# Antibody variants against Holliday junction resolvase

The target was Holliday junction resolvase: MNKKAKGNRNEYKTMRLLESVGYECFRMAASKGAFDVIAVSPSDVLLIQVKSNRFPSSLEMETIKAFECPINARKLIHVWQDRKRLPVVKEV

The starting Fv, numbered sequentially along each chain: VH: EVQLVESGGGLVQPGGSLRLSCAASGFTFSSYRMNWVRQAPGKGLEWVGQIRTGTQPVTTHYAESVKGRFTISRDDSKNSLYLQMNSLKTEDTAVYYCARSPKRSGSLEYWGQGTTVTVSS VL: DIVMTQTPLSLSVTPGQPASISCKSSQSDLPLGVPNHINWVLQKPGQSPQRLIYEISKRASGVPDRFSGSGSGTDFTLKISRVEAEDVGVYYCMQVILDPTFGQGTKLEIK

Modelled complex:
């Protein structure tokens, strides 16, 4: 599986996970935004960057931190490791 | 009133096939995720699988015990959920329930009355 | 898979007395960044299952207020403040992360 296909698959894994716990999820197309998935619930919004086997670089982290959002929005990083059923999750 | 009515259960030999149906009424069927859950005689509940709503790309998810043998489908124009069961085993003997989930939750809000599948020689 | 472990597996209660059922999850909600929304399901004798509690502590429509759910992390509890004869049945906890999984069930009987 090439890196682009693996990255896409892991974004769908994040969506499935969050949809199981009360979110409606949307993939960001090839955008200049800091996030790959947006998840919406009645009470909050999750802005998620999805990574495969590594955390974001320092540059990517600065972009995530600098993104302005409403107080009910939370910034998350999902790191999917090969053959794991659940991601490592970090809130920013 | 939400109603879910399963049908199509019966006696089948190991290796055989059977198709279950669930007729839904009293709600906008296409807006909900639908599930199959089973209960072997004298045992607890086991989730079998789920099919997503008709307003998203339709995807299905299955328990490992049935993956590759069972196929869930839906026909929103008929308010109907289906379970195609192939390569049946004696351990598939159970009462099969359909259950409704919200669009964005795995909660099982409403359950049907069940249909019995018996797999034996 | 996330494993749900119930205790006790069987419970015999005098009418009017309280009852408590424990459910432990093999997966905490903390690593996921979202709560693990535990459900409780009751199957009365000869009936199909029915939802009692969702999102840990919310009662489903028509469920009497003598039923309450609580918990966090890996530990969840269903309490019945005053058991009535109609409460007889098997109680299952259920987690909803990815593929739903059920506990083994707790059979409640009247003494």
């Amino acid at each position: 599986m090439n890196k682009k296909a693996k990255g896409n698959r892991n974004e769908y894994k994040t969506m499935r996970l969050l949809e199981s716990v009360g979110y409606e999820c949307f993939r960001m197309a090839a955008s200049k935004g800091a996030f790959d998935v947006i998840a919406v619930s009645p009470s909050d919004v999750l802005l998620i960057q999805v990574k495969s086997n590594r955390f974001p670089s320092s540059l990517e982290m600065e972009t995530i931190k600098a993104f302005e959002c409403p107080i009910n929005a939370r910034k998350l990083i999902h790191v999917w490791q090969d053959r794991k059923r659940l991601p490592v999750v970090k809130e920013v | 009133e939400v109603q879910l009515v399963e049908s199509g259960g019966g006696l089948v030999q190991p290796g055989g096939s059977l198709r279950l149906s669930c007729a839904a009424s009293g709600f906008t069927f296409s807006s909900y995720r639908m599930n199959w859950v089973r209960q072997a005689p004298g045992k607890g509940l086991e989730w079998v699988g789920q099919i997503r709503t008709g307003t998203q790309p339709v995807t299905t998810h299955y328990a490992e015990s049935v993956k590759g043998r069972f196929t869930i489908s839906r026909d929103d124009s008929k308010n109907s959920l289906y379970l195609q069961m192939n390569s049946l085993k004696t351990e598939d003997t159970a009462v099969y329930y359909c259950a409704r989930s919200p669009k964005r939750s795995g909660s099982l809000e409403y359950w049907g009355q069940g249909t019995t599948v018996t797999v034996s020689s | 898979d996330i494993v749900m472990t119930q205790t006790p597996l069987s419970l015999s209660v005098t009418p009017g007395q309280p009852a408590s059922i424990s459910c432990k999850s093999s997966q905490s909600d903390l690593p996921l960044g979202v709560p693990n929304h535990i459900n409780w399901v009751l199957q009365k004798p000869g009936q199909s299952p029915q939802r009692l509690i969702y999102e840990i502590s919310k009662r489903a429509s028509g469920v009497p207020d003598r039923f309450s759910g609580s918990g966090s992390g890996t530990d969840f509890t269903l309490k019945i403040s005053r058991v009535e004869a109609e409460d007889v049945g098997v109680y299952y906890c259920m987690q909803v992360i990815l593929d739903p999984t059920f506990g083994q069930g707790t059979k409640l009987e009247i003494k």

Every structure and binding outcome here was computed, not measured.

## Trial 1: light V34I

What light V34I did, basically, was leave predicted binding as it was. In CDR-L1, valine lay against target V21 and Y23, whereas isoleucine met only V21. The extra methyl group apparently added nothing, and the parent stayed.

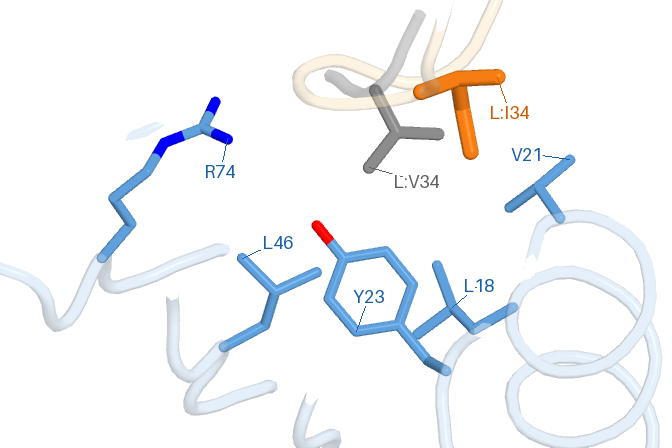
Light V34I near target V21 and Y23, with the old side chain gray, the new one orange and target residues blue. Only one of the repeated predictions is pictured each time, with dashes for its possible hydrogen bonds; the text goes by what most predictions agree on, which may be fewer bonds.

## Trial 2: light L98K

Light L98K likely made the antibody a looser binder than the parent. This CDR-L3 leucine rested on target R16 and L17, its backbone hydrogen-bonded to S20. The lysine variant could not be placed reliably, so repulsion by R16 was only a guess.

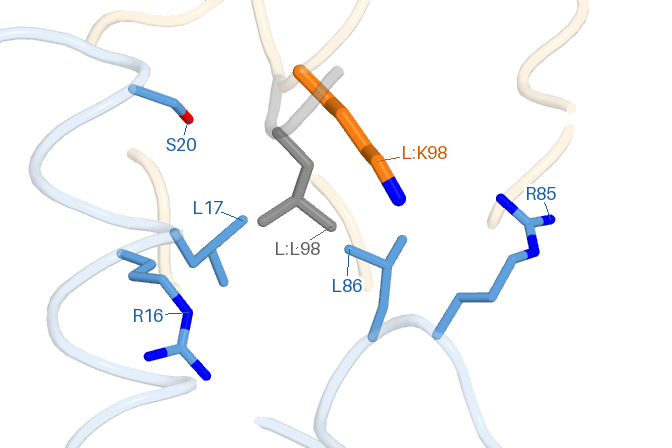
Light L98K beside target R16, L17 and S20.

## Trial 3: heavy R104S

Versus the parent, the heavy R104S variant was probably an equally good binder. Serine kept this CDR-H3 position's main-chain hydrogen bond with target G22 but lost the packing there, while heavy R52 settled against target E19. The long side chain seemed dispensable, though the parent retained it.

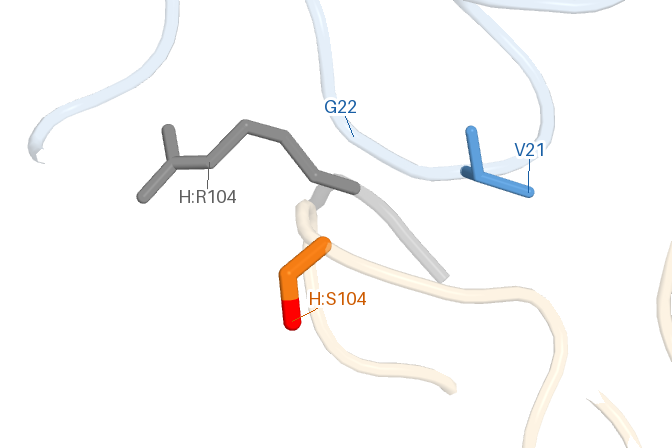
Heavy R104S near target V21 and G22, with the old binder superimposed on the new pose.

## Trial 4: heavy Q56K

Heavy Q56K essentially left modelled binding unchanged. The CDR-H2 glutamine only grazed target E19 and E24, and lysine found no lasting contact despite those nearby acids. The edit was not kept.

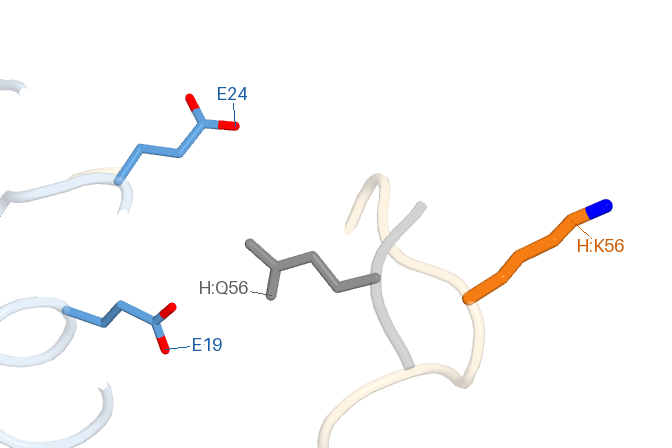
Heavy Q56K with target E19 and E24.

## Trial 5: light I97Q

Light I97Q likely loosened binding relative to the parent. The CDR-L3 isoleucine brushed target L17, S20, V21 and L86. A polar amide may have suited that mostly greasy patch poorly, but the variant gave no dependable structure to check.

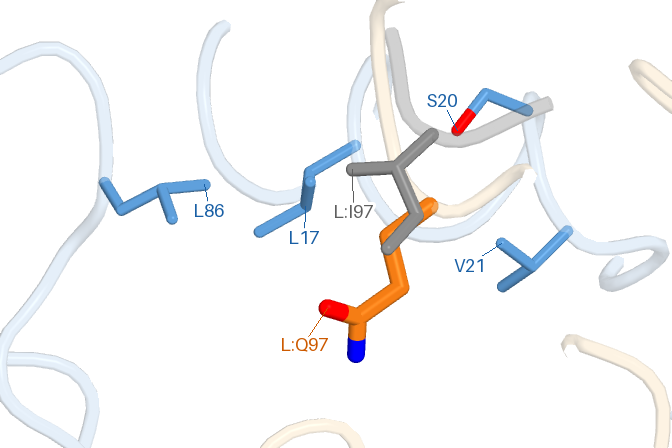
Light I97Q among target L17, S20, V21 and L86.

## Trial 6: heavy R104H

Against the parent, heavy R104H probably bound equally well. Histidine preserved the backbone hydrogen bond and packing with target G22 and spread onto Y23 and E24. The broader footprint brought no evident benefit, so arginine stayed.

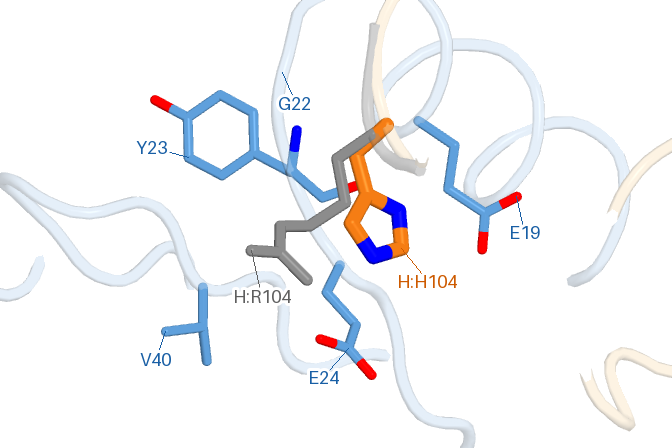
Heavy R104H alongside target G22, Y23 and E24.

## Trial 7: light I97L

What light I97L did was reduce predicted binding. Isoleucine had skimmed target L17, S20, V21 and L86, and the leucine variant's placement was uncertain. Since glutamine had also fared worse, I suspected that isoleucine's β-branched shape mattered beyond its hydrophobicity.

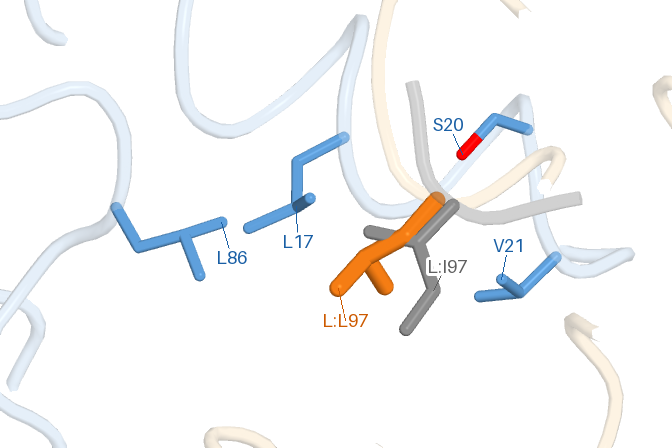
Light I97L among target L17, S20, V21 and L86.

## Trial 8: light P31D

Light P31D likely made the antibody a tighter binder, and this variant became the parent. In CDR-L1, proline had glancing contacts with target P87 and V89, aspartate only with V89. Elsewhere, the backbone of heavy S105 replaced heavy R33 in hydrogen-bonding to the backbone of target E19. These contacts did not clearly explain the gain.

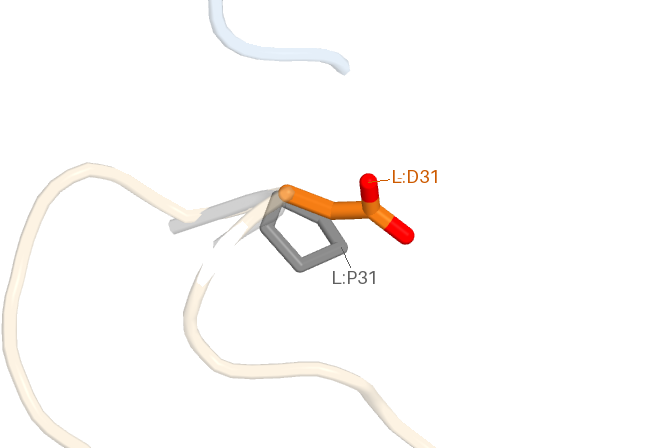
Light P31D, with no target residue near enough to draw.

## Trial 9: heavy G106N

Versus the parent, the heavy G106N variant was probably the stronger binder, and the edit was carried forward. Asparagine kept this CDR-H3 position's main-chain hydrogen bond with target S20 and added packing against that serine, plausibly the source of the gain. Heavy R33 traded a salt bridge with target E19 for a hydrogen bond to its backbone, while heavy S105 and light V96 lost backbone bonds to target E19 and S20, respectively.

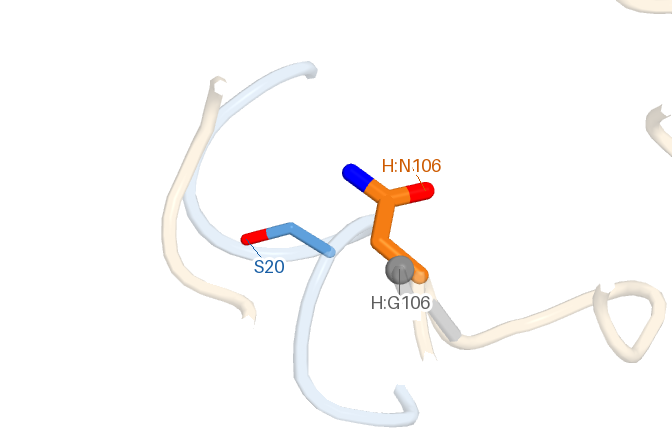
Heavy G106N next to target S20.

## Trial 10: light L98Y

The net effect of light L98Y was to reduce predicted binding. Tyrosine retained leucine's contacts with target R16, L17 and S20 and reached L86, while light V96 regained its backbone bond to target S20. Nothing there accounted for the loss, though the ring may have fitted less comfortably.

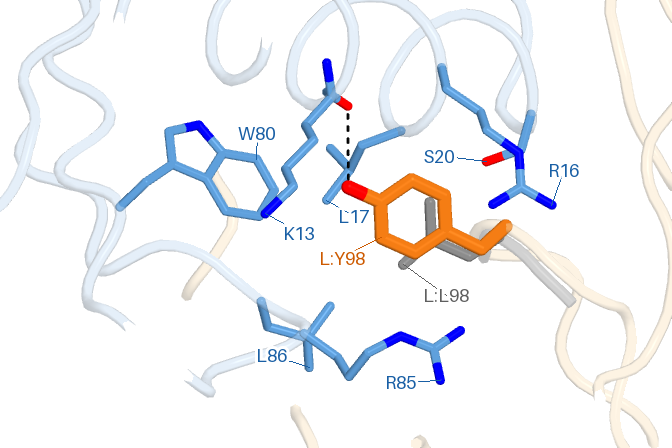
Light L98Y amid target R16, L17, S20 and L86.

## Trial 11: light G33D

Light G33D likely made for a looser binder than the parent. The CDR-L1 glycine's backbone hydrogen bond to target R74 gave way to a salt bridge, but the new carboxylate also sat near target E91, and light H37 came off target V21. Repulsion and lost contacts may have outweighed the ion pair.

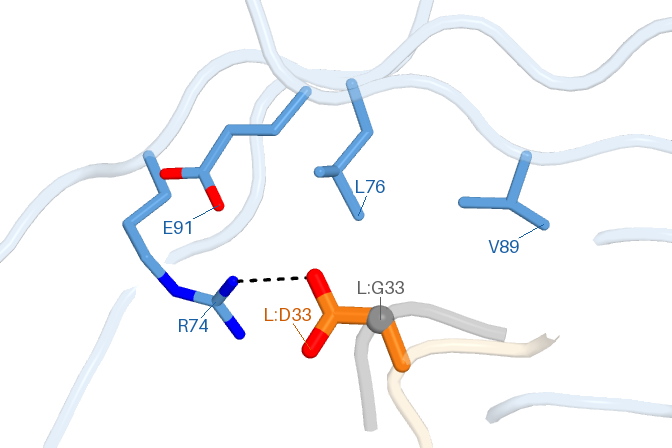
Light G33D near target R74 and E91.

## Trial 12: heavy S105G

Compared with the parent, heavy S105G was probably the stronger binder, and it became the new parent. The CDR-H3 serine had hardly touched target E19, S20 and G22. Glycine made a main-chain hydrogen bond with E19, perhaps thanks to its greater backbone freedom. Light I97 also closed onto target L17, and the light L98 backbone bonded to target R16, although heavy R33 and R104 lost hydrogen bonds to target E19 and G22, respectively.

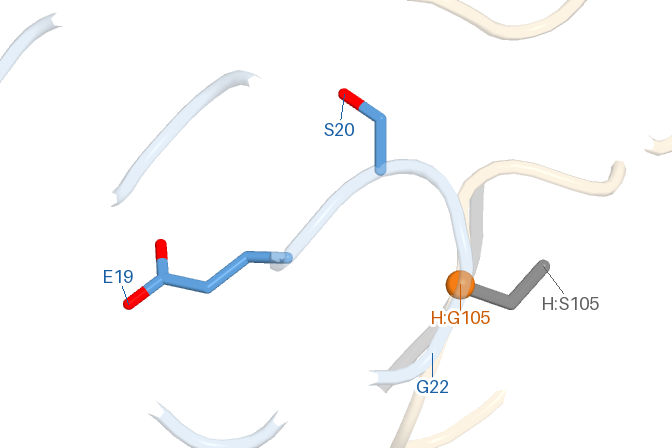
Heavy S105G beside target E19, S20 and G22.

## Trial 13: light V96N

What light V96N did, basically, was weaken modelled binding. The CDR-L3 valine made only marginal contact with target S20 and V21, whereas asparagine hydrogen-bonded to S20 through both backbone and side chain. The cost seemed to fall elsewhere: light V34 and I97 lost their packing on target L18 and L17, and light L98 its backbone bond to target R16.

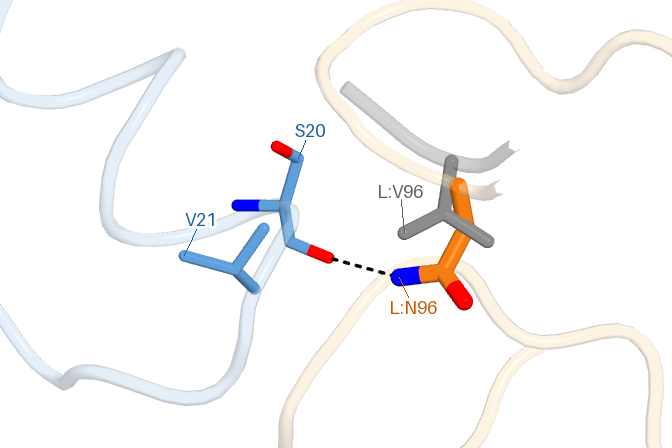
Light V96N with target S20 and V21.

## Trial 14: heavy R52P

Heavy R52P likely made binding neither tighter nor looser than the parent's. The CDR-H2 arginine formed a salt bridge with target E19, and proline held no consistent contact. That bridge apparently contributed little overall, but the parent stayed as it was.

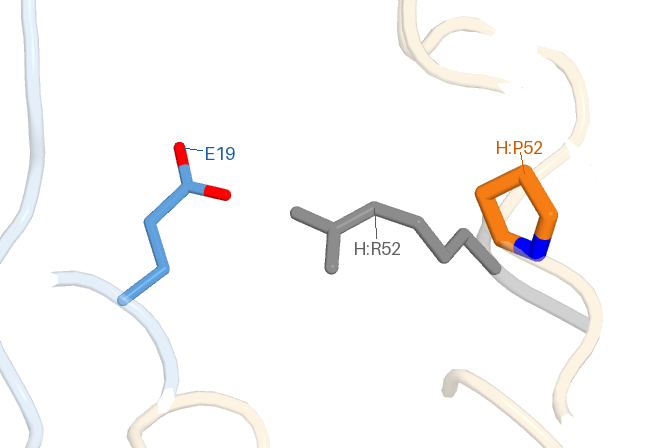
Heavy R52P near target E19.

## Trial 15: light L98Q

Versus the parent, the light L98Q variant was probably a far weaker binder. Glutamine kept the backbone bonds to target R16 and S20 and the contact with L17, and added a hydrogen bond to the R85 backbone. However, it no longer lay along target R16, and light I97 slipped off target L17. Taken with lysine and tyrosine, this suggested a site suited to a medium-sized aliphatic side chain.

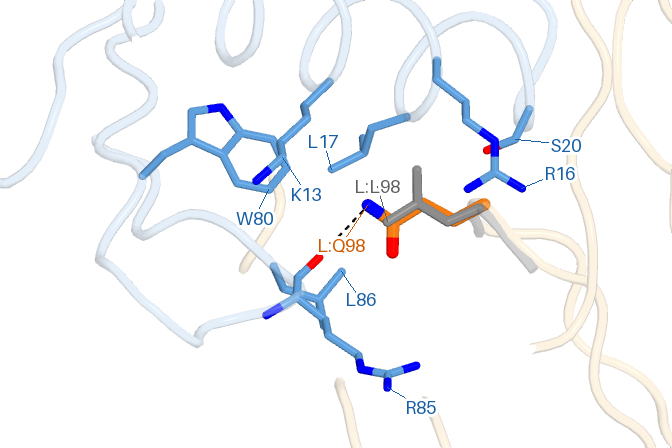
Light L98Q amid target R16, L17, S20 and R85.

## Trial 16: light D31W

What light D31W did was sharply reduce predicted binding. Where aspartate had just grazed target V89, tryptophan covered L17, L86, P87 and V89. Meanwhile light I2 lost its packing on target L86, and light V34 on target L18 and V21. The indole may have made room for itself at its neighbours' expense.

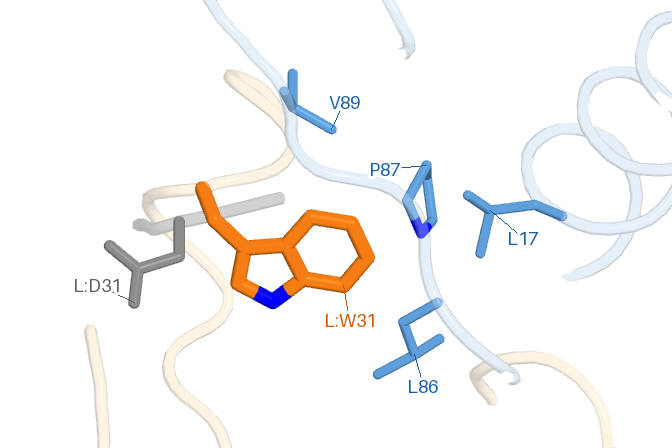
Light D31W against target L17, L86, P87 and V89.

## Light P31D + heavy G106N + heavy S105G

The best design carried these three edits: VH: EVQLVESGGGLVQPGGSLRLSCAASGFTFSSYRMNWVRQAPGKGLEWVGQIRTGTQPVTTHYAESVKGRFTISRDDSKNSLYLQMNSLKTEDTAVYYCARSPKRGNSLEYWGQGTTVTVSS VL: DIVMTQTPLSLSVTPGQPASISCKSSQSDLDLGVPNHINWVLQKPGQSPQRLIYEISKRASGVPDRFSGSGSGTDFTLKISRVEAEDVGVYYCMQVILDPTFGQGTKLEIK

It was predicted to bind far better than the starting Fv, and its interface was modelled with confidence.

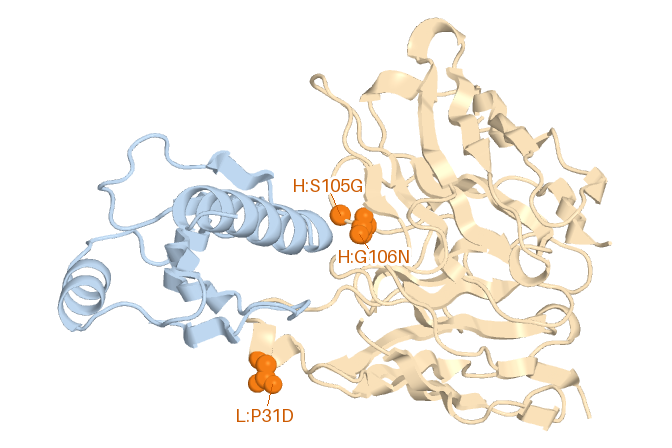
The whole final complex, with the target pale blue, the antibody pale orange and light P31D + heavy G106N + heavy S105G as orange spheres.

## What the predictions favored

The favored interface centred on the target helix from R16 to V21. CDR-H3 held it through main-chain hydrogen bonds, with glycine preferred at heavy 105, opposite target E19, and asparagine at heavy 106, against target S20. The light chain supplied aliphatic packing: leucine at light 98 on target R16 and L17, isoleucine at light 97 on target L17, and valine or isoleucine at light 34 on target V21. Valine was preferred at light 96, glycine at light 33, and aspartate over proline or tryptophan at light 31.

Light D99 paired with target R16 and R85, and light D1 with target R85, but neither acid was varied, so their importance remained untested. Heavy 52, 56 and 104 tolerated the replacements tried.

The predictions argued against charged, polar or aromatic side chains at light 98, amides at light 96 and 97, even leucine at light 97, an acid at light 33 and a bulky ring at light 31. An added hydrogen bond, salt bridge or patch of packing tended not to pay when existing light-chain packing was lost with it.